Side-chain swaps in an antibody Fv directed at a DUF2188 domain-containing protein

The surface covered by the antibody consisted of a charged and aromatic loop, the strands beside it, and a second loop bearing a cysteine. It belonged to a DUF2188 domain-containing protein, of which the sequence below may be a single domain. All structures and binding effects described here came from computation, and none was measured.

Target sequence: MSIRSLAKNLPADPDKAGWVLGWGVLRDRYPWHFVDVFADQTTARAEAQRRGAGYVVEFGSHRLGSDEFVCGVTPPEG

Starting Fv: VH: EVQLQQSGADLVKPGASVKLSCTASGFTVTKVHMHWVKQRPEQGLEWIGRINAKINRIKYDPKFQGKATITTDTSSNTAYLQLSSLTSEDTAVYYCASIDEDTGDFIAYWGQGTSVTVSS VL: DIQMTQSPASLSASVGETVTITCRASGNVRNRLAWYQQKQGKSPQLLVYSASNLADGVPSRFSGSGSGTQYSLKINSLQPEDFGSYYCQHALSSPDTFGGGTKLEIK

Structure prediction before any mutation:
Amino acid sequence: MSIRSLAKNLPADPDKAGWVLGWGVLRDRYPWHFVDVFADQTTARAEAQRRGAGYVVEFGSHRLGSDEFVCGVTPPEG
Amino acid sequence: EVQLQQSGADLVKPGASVKLSCTASGFTVTKVHMHWVKQRPEQGLEWIGRINAKINRIKYDPKFQGKATITTDTSSNTAYLQLSSLTSEDTAVYYCASIDEDTGDFIAYWGQGTSVTVSS
Amino acid sequence: DIQMTQSPASLSASVGETVTITCRASGNVRNRLAWYQQKQGKSPQLLVYSASNLADGVPSRFSGSGSGTQYSLKINSLQPEDFGSYYCQHALSSPDTFGGGTKLEIK
């Protein structure tokens, strides 16, 4: 799945120029697959459920225009 | 040739911390999941956790949450296991392991193990 | 969390015998199950993955079977090099728990 223009509305990652913070949908088992990044967890969970087994939701940082995603960022309040 | 080379044995005091290393050759640690496994003397295997180093996603068995910290250094192709607040229950051999592309999510390669002994 | 109950805990057998080791999962693991052999003083080695696929280099006298919550490892015509410990592990959901192990000793 290609990166959508909606990712541009996500908050910038203060530590990584060109990256945005959001709820990533990805397949964590081998082989790895990044789907997309979302502003809210509920929308991300619905997408992961639609994708089926092996797809999970993580909050993290995503490089716009790529399939790169890094976990380990604390989600903001609400 | 895939190899996982683990750091040498450690003798440590209760309450201290230890950081074990596992250097991979024949593959890049960001290409597969890396696992850590504990084995107490004369006991079975216990899964500690795994890391997807490409995205820094780490999963732990709940019994090791707060005890174990798994990290990687991709520039040195090395995975780490840090154990904190050591007690005699932490005396064990610790294995690093990796999956293989052909077997999927199943551990296919094991390091030689690192013995950690916690004594006063 | 899915727990793996492995039986028997220990087993004595003679060279040439056929033995079966079992694992019961507390929930359906959908054939995402592996078997490992660990010889005394050595690291574990993969024998079977995805419930029934032999890993490269594993002799055909080893076989895995089962589905759902019940899985077995069968060793036909035991050889001296087969004695050691055997573990199952599921890879369905974290934690990827191991069974308690089976020590296979020469009678």
């Amino acid at each position: 799945m290609s990166i959508r223009s909606l990712a541009k509305n996500l908050p910038a990652d203060p530590d990584k120029a060109g990256w945005v913070l959001g709820w990533g949908v990805l397949r964590d088992r081998y082989p790895w697959h990044f789907v997309d990044v979302f502003a809210d967890q509920t929308t991300a969970r619905a997408e992961a459920q639609r994708r089926g087994a092996g797809y999970v939701v993580e909050f993290g940082s995503h490089r716009l225009g790529s399939d790169e995603f890094v976990c380990g960022v604390t989600p903001p309040e609400g | 040739e895939v190899q996982l080379q683990q750091s040498g044995a450690d003798l440590v005091k209760p309450g201290a911390s230890v950081k074990l290393s596992c250097t991979a050759s024949g593959f890049t640690v960001t290409k597969v999941h890396m696992h850590w496994v504990k084995q107490r003397p004369e006991q079975g295997l216990e899964w500690i956790g795994r890391i997807n180093a490409k995205i820094n996603r780490i999963k732990y068995d709940p019994k090791f949450q707060g005890k174990a910290t798994i990290t990687t250094d991709t520039s040195s192709n090395t995975a780490y296991l840090q154990l904190s607040s050591l007690t005699s229950e932490d005396t064990a051999v610790y294995y690093c392991a990796s999956i293989d592309e052909d077997t999927g999510d199943f551990i296919a390669y094991w390091g030689q193990g690192t013995s950690v002994t916690v004594s006063s | 969390d899915i727990q793996m109950t492995q039986s028997p805990a220990s087993l004595s057998a003679s060279v040439g015998e056929t033995v079966t080791i079992t694992c019961r999962a507390s929930g359906n693991v959908r054939n995402r199950l592996a078997w490992y052999q660990q010889k005394q003083g050595k690291s574990p080695q993969l024998l079977v993955y995805s419930a029934s696929n032999l890993a490269d280099g594993v002799p055909s006298r080893f076989s895995g079977s089962g589905s759902g919550t019940q899985y077995s490892l069968k060793i036909n015509s035991l050889q001296p090099e087969d004695f050691g410990s055997y573990y199952c592990q599921h890879a369905l959901s974290s934690p990827d728990t191991f069974g308690g192990g089976t020590k296979l000793e020469i009678k």

Residues were numbered sequentially along each chain, not by an antibody convention. In the starting model, heavy-chain His33, Arg50, Asn52 and Arg57 surrounded target Asp28, and light-chain Asp96 paired with target Arg29. Each mutant was built on and compared with the baseline, the best design up to that point.

Swapping heavy-chain glycine 104 to arginine made predicted binding stronger. In CDR-H3, the glycine had only grazed target Tyr30, whereas the arginine packed against it, plausibly because a long side chain could reach the ring. Light-chain Ala91 also gained a backbone hydrogen bond to target Arg29, although heavy-chain Glu101 left Tyr30. This mutant became the baseline.

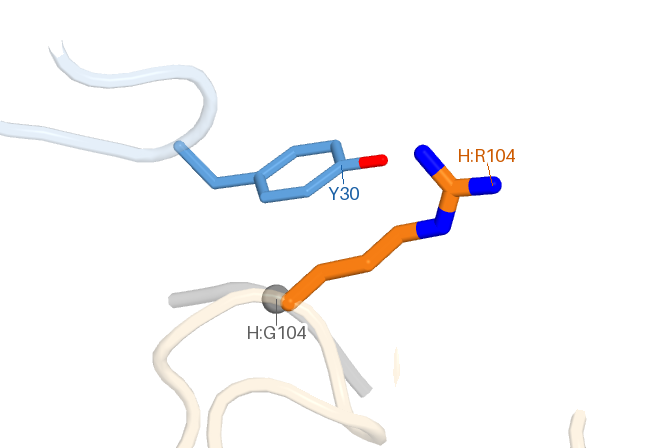
Heavy-chain glycine 104 to arginine beside target Tyr30, with the old side chain in gray, the new one in orange and the target in blue. Only one of the repeated predictions is pictured each time, with dashes for its possible hydrogen bonds; a bond that most other predictions lack is treated as absent in the text.

Heavy-chain arginine 57 to lysine was strongly disfavored by the calculation. The lysine preserved this CDR-H2 position's salt bridges with target Asp28 and Glu58 but lost its packing on target Val56, and heavy-chain His33 and Asn52 lost hydrogen bonds to the Asp28 side chain. Positive charge alone was apparently insufficient, and arginine's broad, flat tip may have fitted the site better.

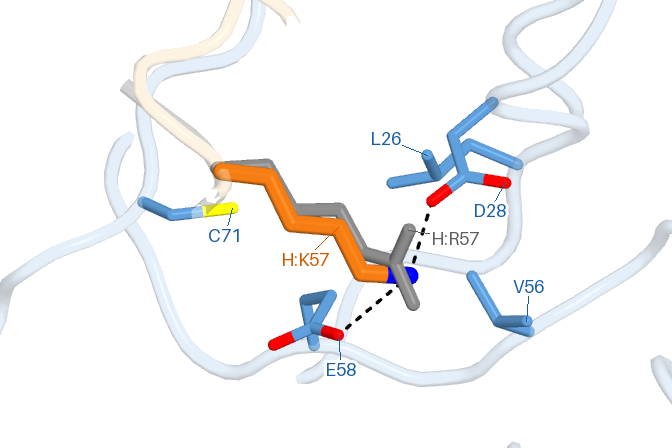
Heavy-chain arginine 57 to lysine, with target Leu26, Asp28, Val56, Glu58 and Cys71.

With heavy-chain valine 32 changed to leucine, the Fv was less likely to bind, by the model. The valine, in CDR-H1, had made no persistent contact, and the leucine reached target Tyr30. However, neighboring heavy-chain His33 lost packing and a hydrogen bond at target Asp28, suggesting that the extra bulk disturbed the loop.

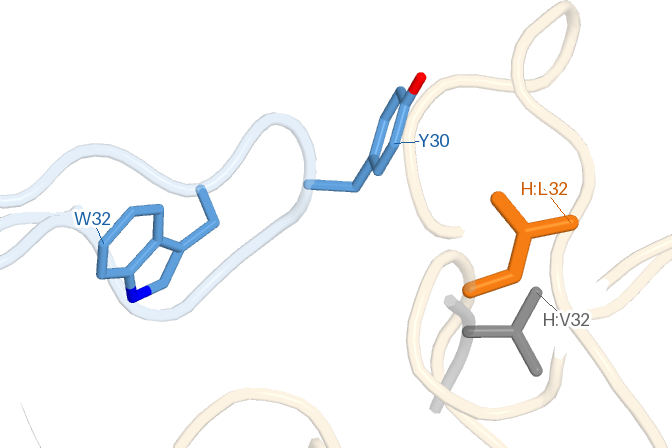
Heavy-chain valine 32 to leucine, with target Tyr30 and Trp32.

A mutant combining heavy-chain histidine 33 to asparagine, heavy-chain aspartate 105 to methionine and light-chain alanine 91 to aspartate was expected to reduce affinity greatly. The new aspartate formed a salt bridge with target Arg29. The asparagine, though, hardly reached target Asp28, which the histidine had hydrogen-bonded, and the methionine packed on target Tyr30 without the former hydrogen bond to its backbone. These losses probably outweighed the gain, but the swaps could not be judged separately.

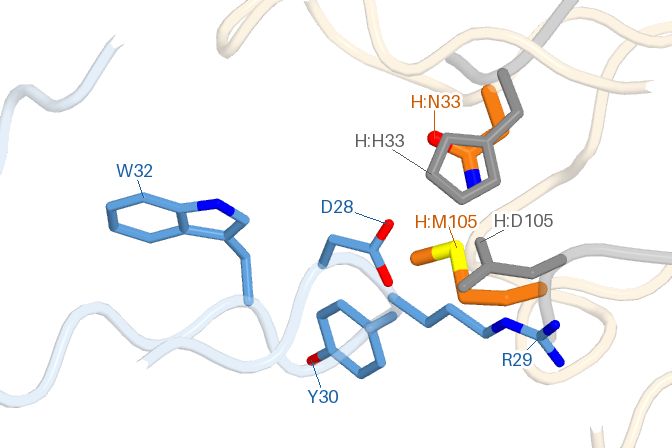
Heavy-chain aspartate 105 to methionine and histidine 33 to asparagine, with target Asp28, Arg29, Tyr30 and Trp32.

Heavy-chain asparagine 56 to aspartate ranked worse in the prediction. Both residues only brushed target Val70 and Cys71, so the contacts explained little. A negative charge may have been unwelcome near the target's acidic residues.

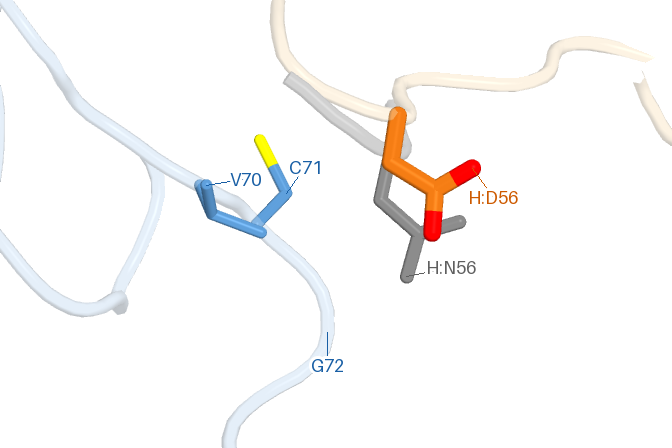
Heavy-chain asparagine 56 to aspartate, with target Val70, Cys71 and Gly72.

Three heavy-chain swaps together, arginine 50 to isoleucine, isoleucine 55 to leucine and aspartate 105 to valine, gave weaker predicted binding. The isoleucine replaced a like-charge approach to target Arg29 with packing, and the leucine shifted from target Phe69 and Cys71 toward Leu26 and Asp28. The valine gave up both packing and hydrogen bonding at target Tyr30 and lay against Arg29 instead. Nonpolar contact seemed a poor substitute for the polar bonds lost.

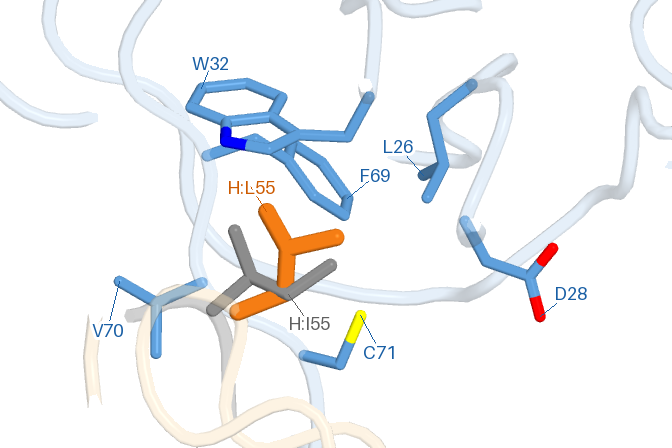
Heavy-chain isoleucine 55 to leucine, with target Leu26, Asp28, Trp32, Phe69, Val70 and Cys71.

Changing heavy-chain arginine 104 to leucine was disfavored by the calculation. The shorter leucine made no lasting contact with the target, and the loss of packing on target Tyr30 may have contributed.

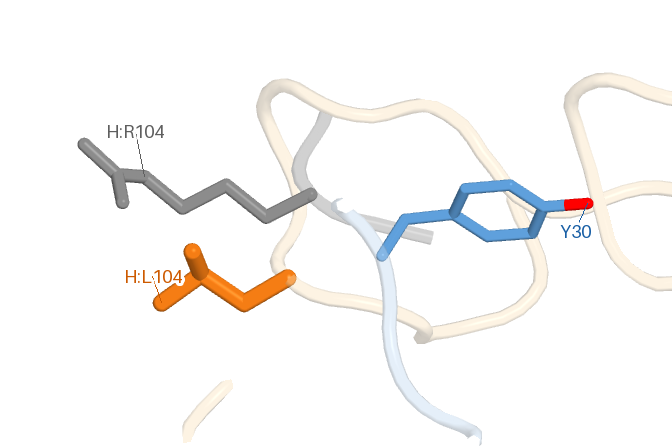
Heavy-chain arginine 104 to leucine, with target Tyr30.

Heavy-chain arginine 104 to tyrosine, together with light-chain alanine 91 to valine and leucine 92 to serine, was expected to reduce affinity. The tyrosine still packed on target Tyr30, and the two CDR-L3 positions met target Arg29 as before. Heavy-chain His33 and Asn52 lost hydrogen bonds to target Asp28, a possible cause that could not be traced to any one swap.

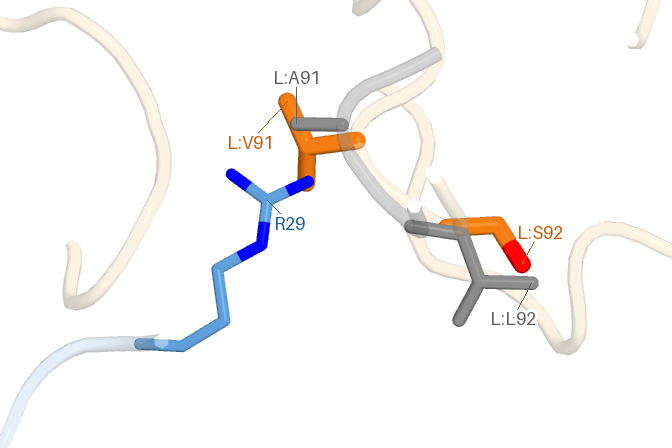
Light-chain alanine 91 to valine and leucine 92 to serine, with target Arg29.

Heavy-chain arginine 104 to methionine left the Fv less likely to bind, by the model. Although long and flexible, methionine did not stay against target Tyr30, and hydrogen bonds to target Asp28 were again lost. Length alone did not appear to reproduce the arginine's effect on this baseline.

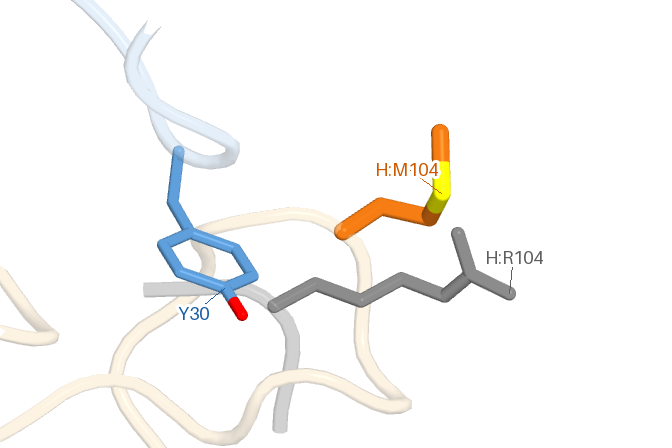
Heavy-chain arginine 104 to methionine, with target Tyr30.

When heavy-chain asparagine 56 to tyrosine and arginine 57 to alanine were combined with light-chain alanine 91 to glutamine, predicted binding was much weaker. The tyrosine packed on target Val70, and the glutamine kept the backbone bond to target Arg29. The alanine retained only packing on target Glu58, forfeiting the salt bridges to it and to Asp28. Given the earlier lysine result, removal of the arginine was the likeliest cause.

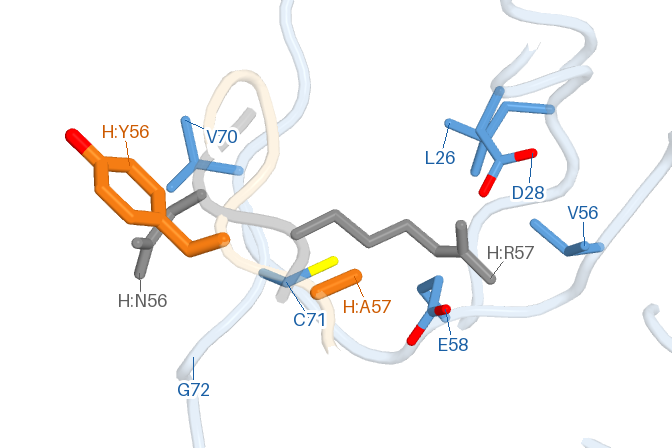
Heavy-chain arginine 57 to alanine and asparagine 56 to tyrosine, with target Leu26, Asp28, Val56, Glu58, Val70, Cys71 and Gly72.

Light-chain serine 94 to aspartate was expected to enhance affinity. The serine had scarcely met target Arg29, but the aspartate formed a salt bridge with it, joining light-chain Asp96. Heavy-chain Lys59 also paired with target Glu58. Better charge complementarity was the probable explanation, and the swap was carried into the baseline.

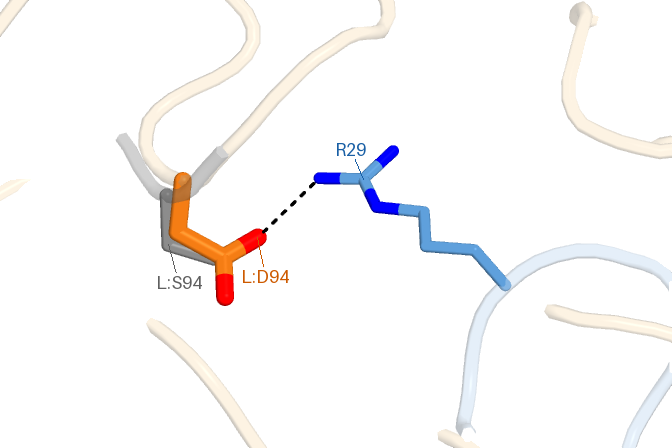
Light-chain serine 94 to aspartate, with target Arg29.

Heavy-chain histidine 33 to aspartate ranked far worse in the prediction. The aspartate packed on and hydrogen-bonded to target Trp32 but lost all the histidine's contacts with target Asp28. The asparagine tried earlier had also withdrawn from Asp28, so the histidine's reach and shape probably mattered, with charge repulsion a possible added cost here.

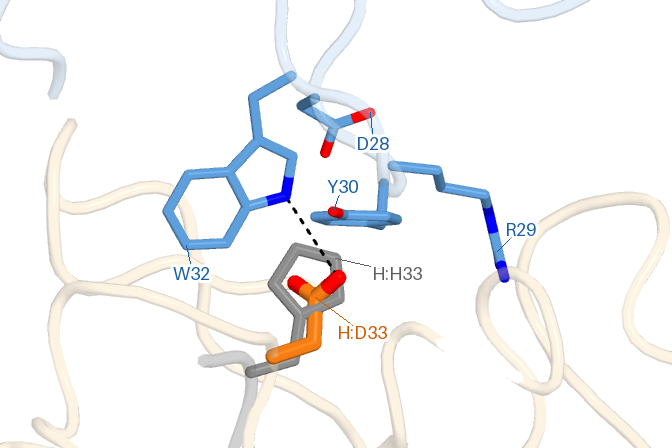
Heavy-chain histidine 33 to aspartate, with target Asp28, Arg29, Tyr30 and Trp32.

Heavy-chain lysine 31 to glutamine and isoleucine 55 to valine, with light-chain leucine 92 to tyrosine, made the Fv much less likely to bind, by the model. The glutamine lost a glancing contact with target Trp32, the valine kept the isoleucine's contacts and added Trp32, and the tyrosine stayed marginal to target Arg29. Hydrogen bonds to target Asp28 were lost elsewhere, but the contacts did not clearly account for so large a drop.

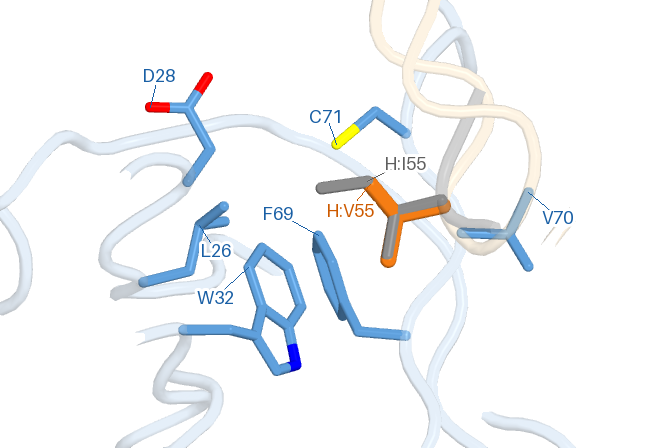
Heavy-chain isoleucine 55 to valine, with target Leu26, Asp28, Trp32, Phe69, Val70 and Cys71.

Heavy-chain isoleucine 55 to phenylalanine and isoleucine 58 to threonine, with light-chain alanine 91 to tyrosine, were favored by the calculation. The phenylalanine exchanged packing on target Phe69 and Cys71 for Leu26, Asp28 and Phe34 while keeping the backbone bond to Cys71, whose backbone heavy-chain Asn56 now also bonded. Position 58 remained out of contact, and the tyrosine kept the backbone bond to target Arg29. Aromatic packing may have helped, although no mutant isolated it. Heavy-chain His33 and Asn52 lost hydrogen bonds to the Asp28 side chain here too, so those bonds were not indispensable. All three swaps entered the baseline.

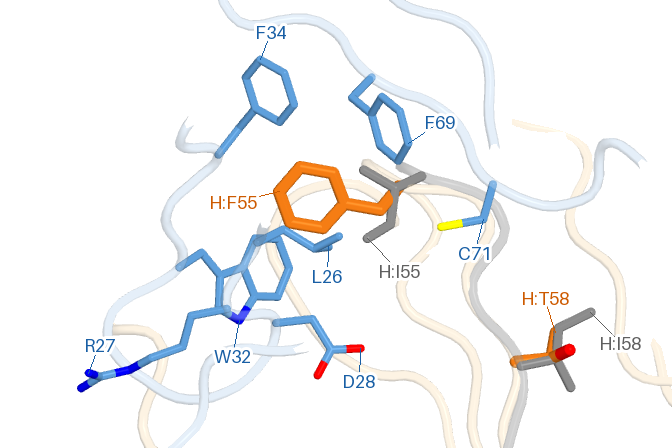
Heavy-chain isoleucine 55 to phenylalanine and isoleucine 58 to threonine, with target Leu26, Arg27, Asp28, Trp32, Phe34, Phe69 and Cys71.

The heavy-chain swaps lysine 31 to asparagine, aspartate 102 to leucine and threonine 103 to aspartate left predicted binding about the same. Position 31 still skimmed target Trp32, position 102 stayed clear, and the new aspartate packed on target Tyr30 where threonine had only grazed it. These positions appeared peripheral, and the baseline was kept.

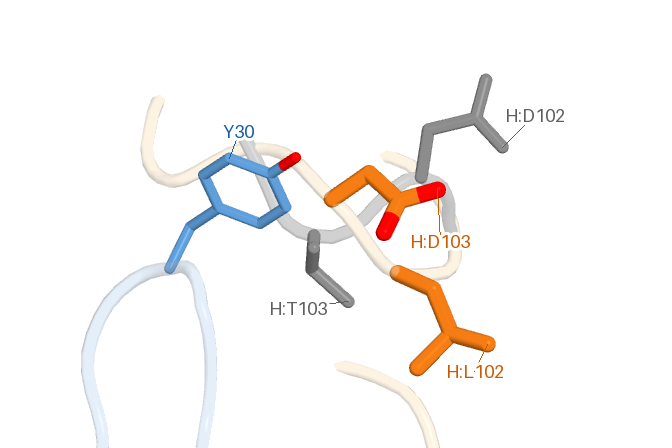
Heavy-chain threonine 103 to aspartate and aspartate 102 to leucine, with target Tyr30.

Heavy-chain arginine 104 to valine was neither favored nor disfavored by the calculation. On this baseline the arginine only brushed target Tyr30, as did the valine, which could explain why replacing it no longer carried a cost. The arginine was retained.

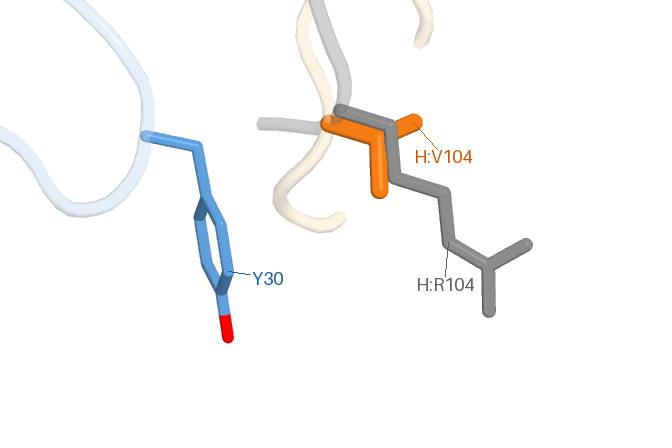
Heavy-chain arginine 104 to valine, with target Tyr30.

The best design carried heavy-chain Phe55, Thr58 and Arg104 and light-chain Tyr91 and Asp94. Its predicted binding was far stronger than that of the starting Fv, and its interface was modelled with confidence.

Best design: VH: EVQLQQSGADLVKPGASVKLSCTASGFTVTKVHMHWVKQRPEQGLEWIGRINAKFNRTKYDPKFQGKATITTDTSSNTAYLQLSSLTSEDTAVYYCASIDEDTRDFIAYWGQGTSVTVSS VL: DIQMTQSPASLSASVGETVTITCRASGNVRNRLAWYQQKQGKSPQLLVYSASNLADGVPSRFSGSGSGTQYSLKINSLQPEDFGSYYCQHYLSDPDTFGGGTKLEIK

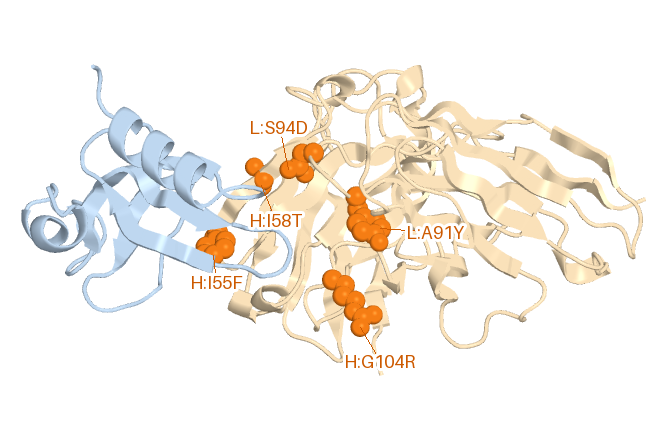
The whole final complex, with the target in pale blue, the binder in pale orange and side chains differing from the start as orange spheres.

Overall, the predictions favored matching the target's adjacent opposite charges: heavy-chain Arg57 spanning target Asp28 and Glu58, heavy-chain Arg50 also pairing with Asp28, and light-chain Asp94 and Asp96 meeting target Arg29. The favored design held the target's backbone through heavy-chain His33 at Asp28, Asp105 at Tyr30, and positions 55 and 56 at Cys71, and placed an aromatic ring at heavy-chain 55 against target Leu26 and Phe34. Arginine at heavy-chain 104 seemed useful only while it packed on target Tyr30. The calculations argued most strongly against replacing heavy-chain Arg57, even with lysine, or His33, and also against leucine at heavy-chain 32 and aspartate at heavy-chain 56.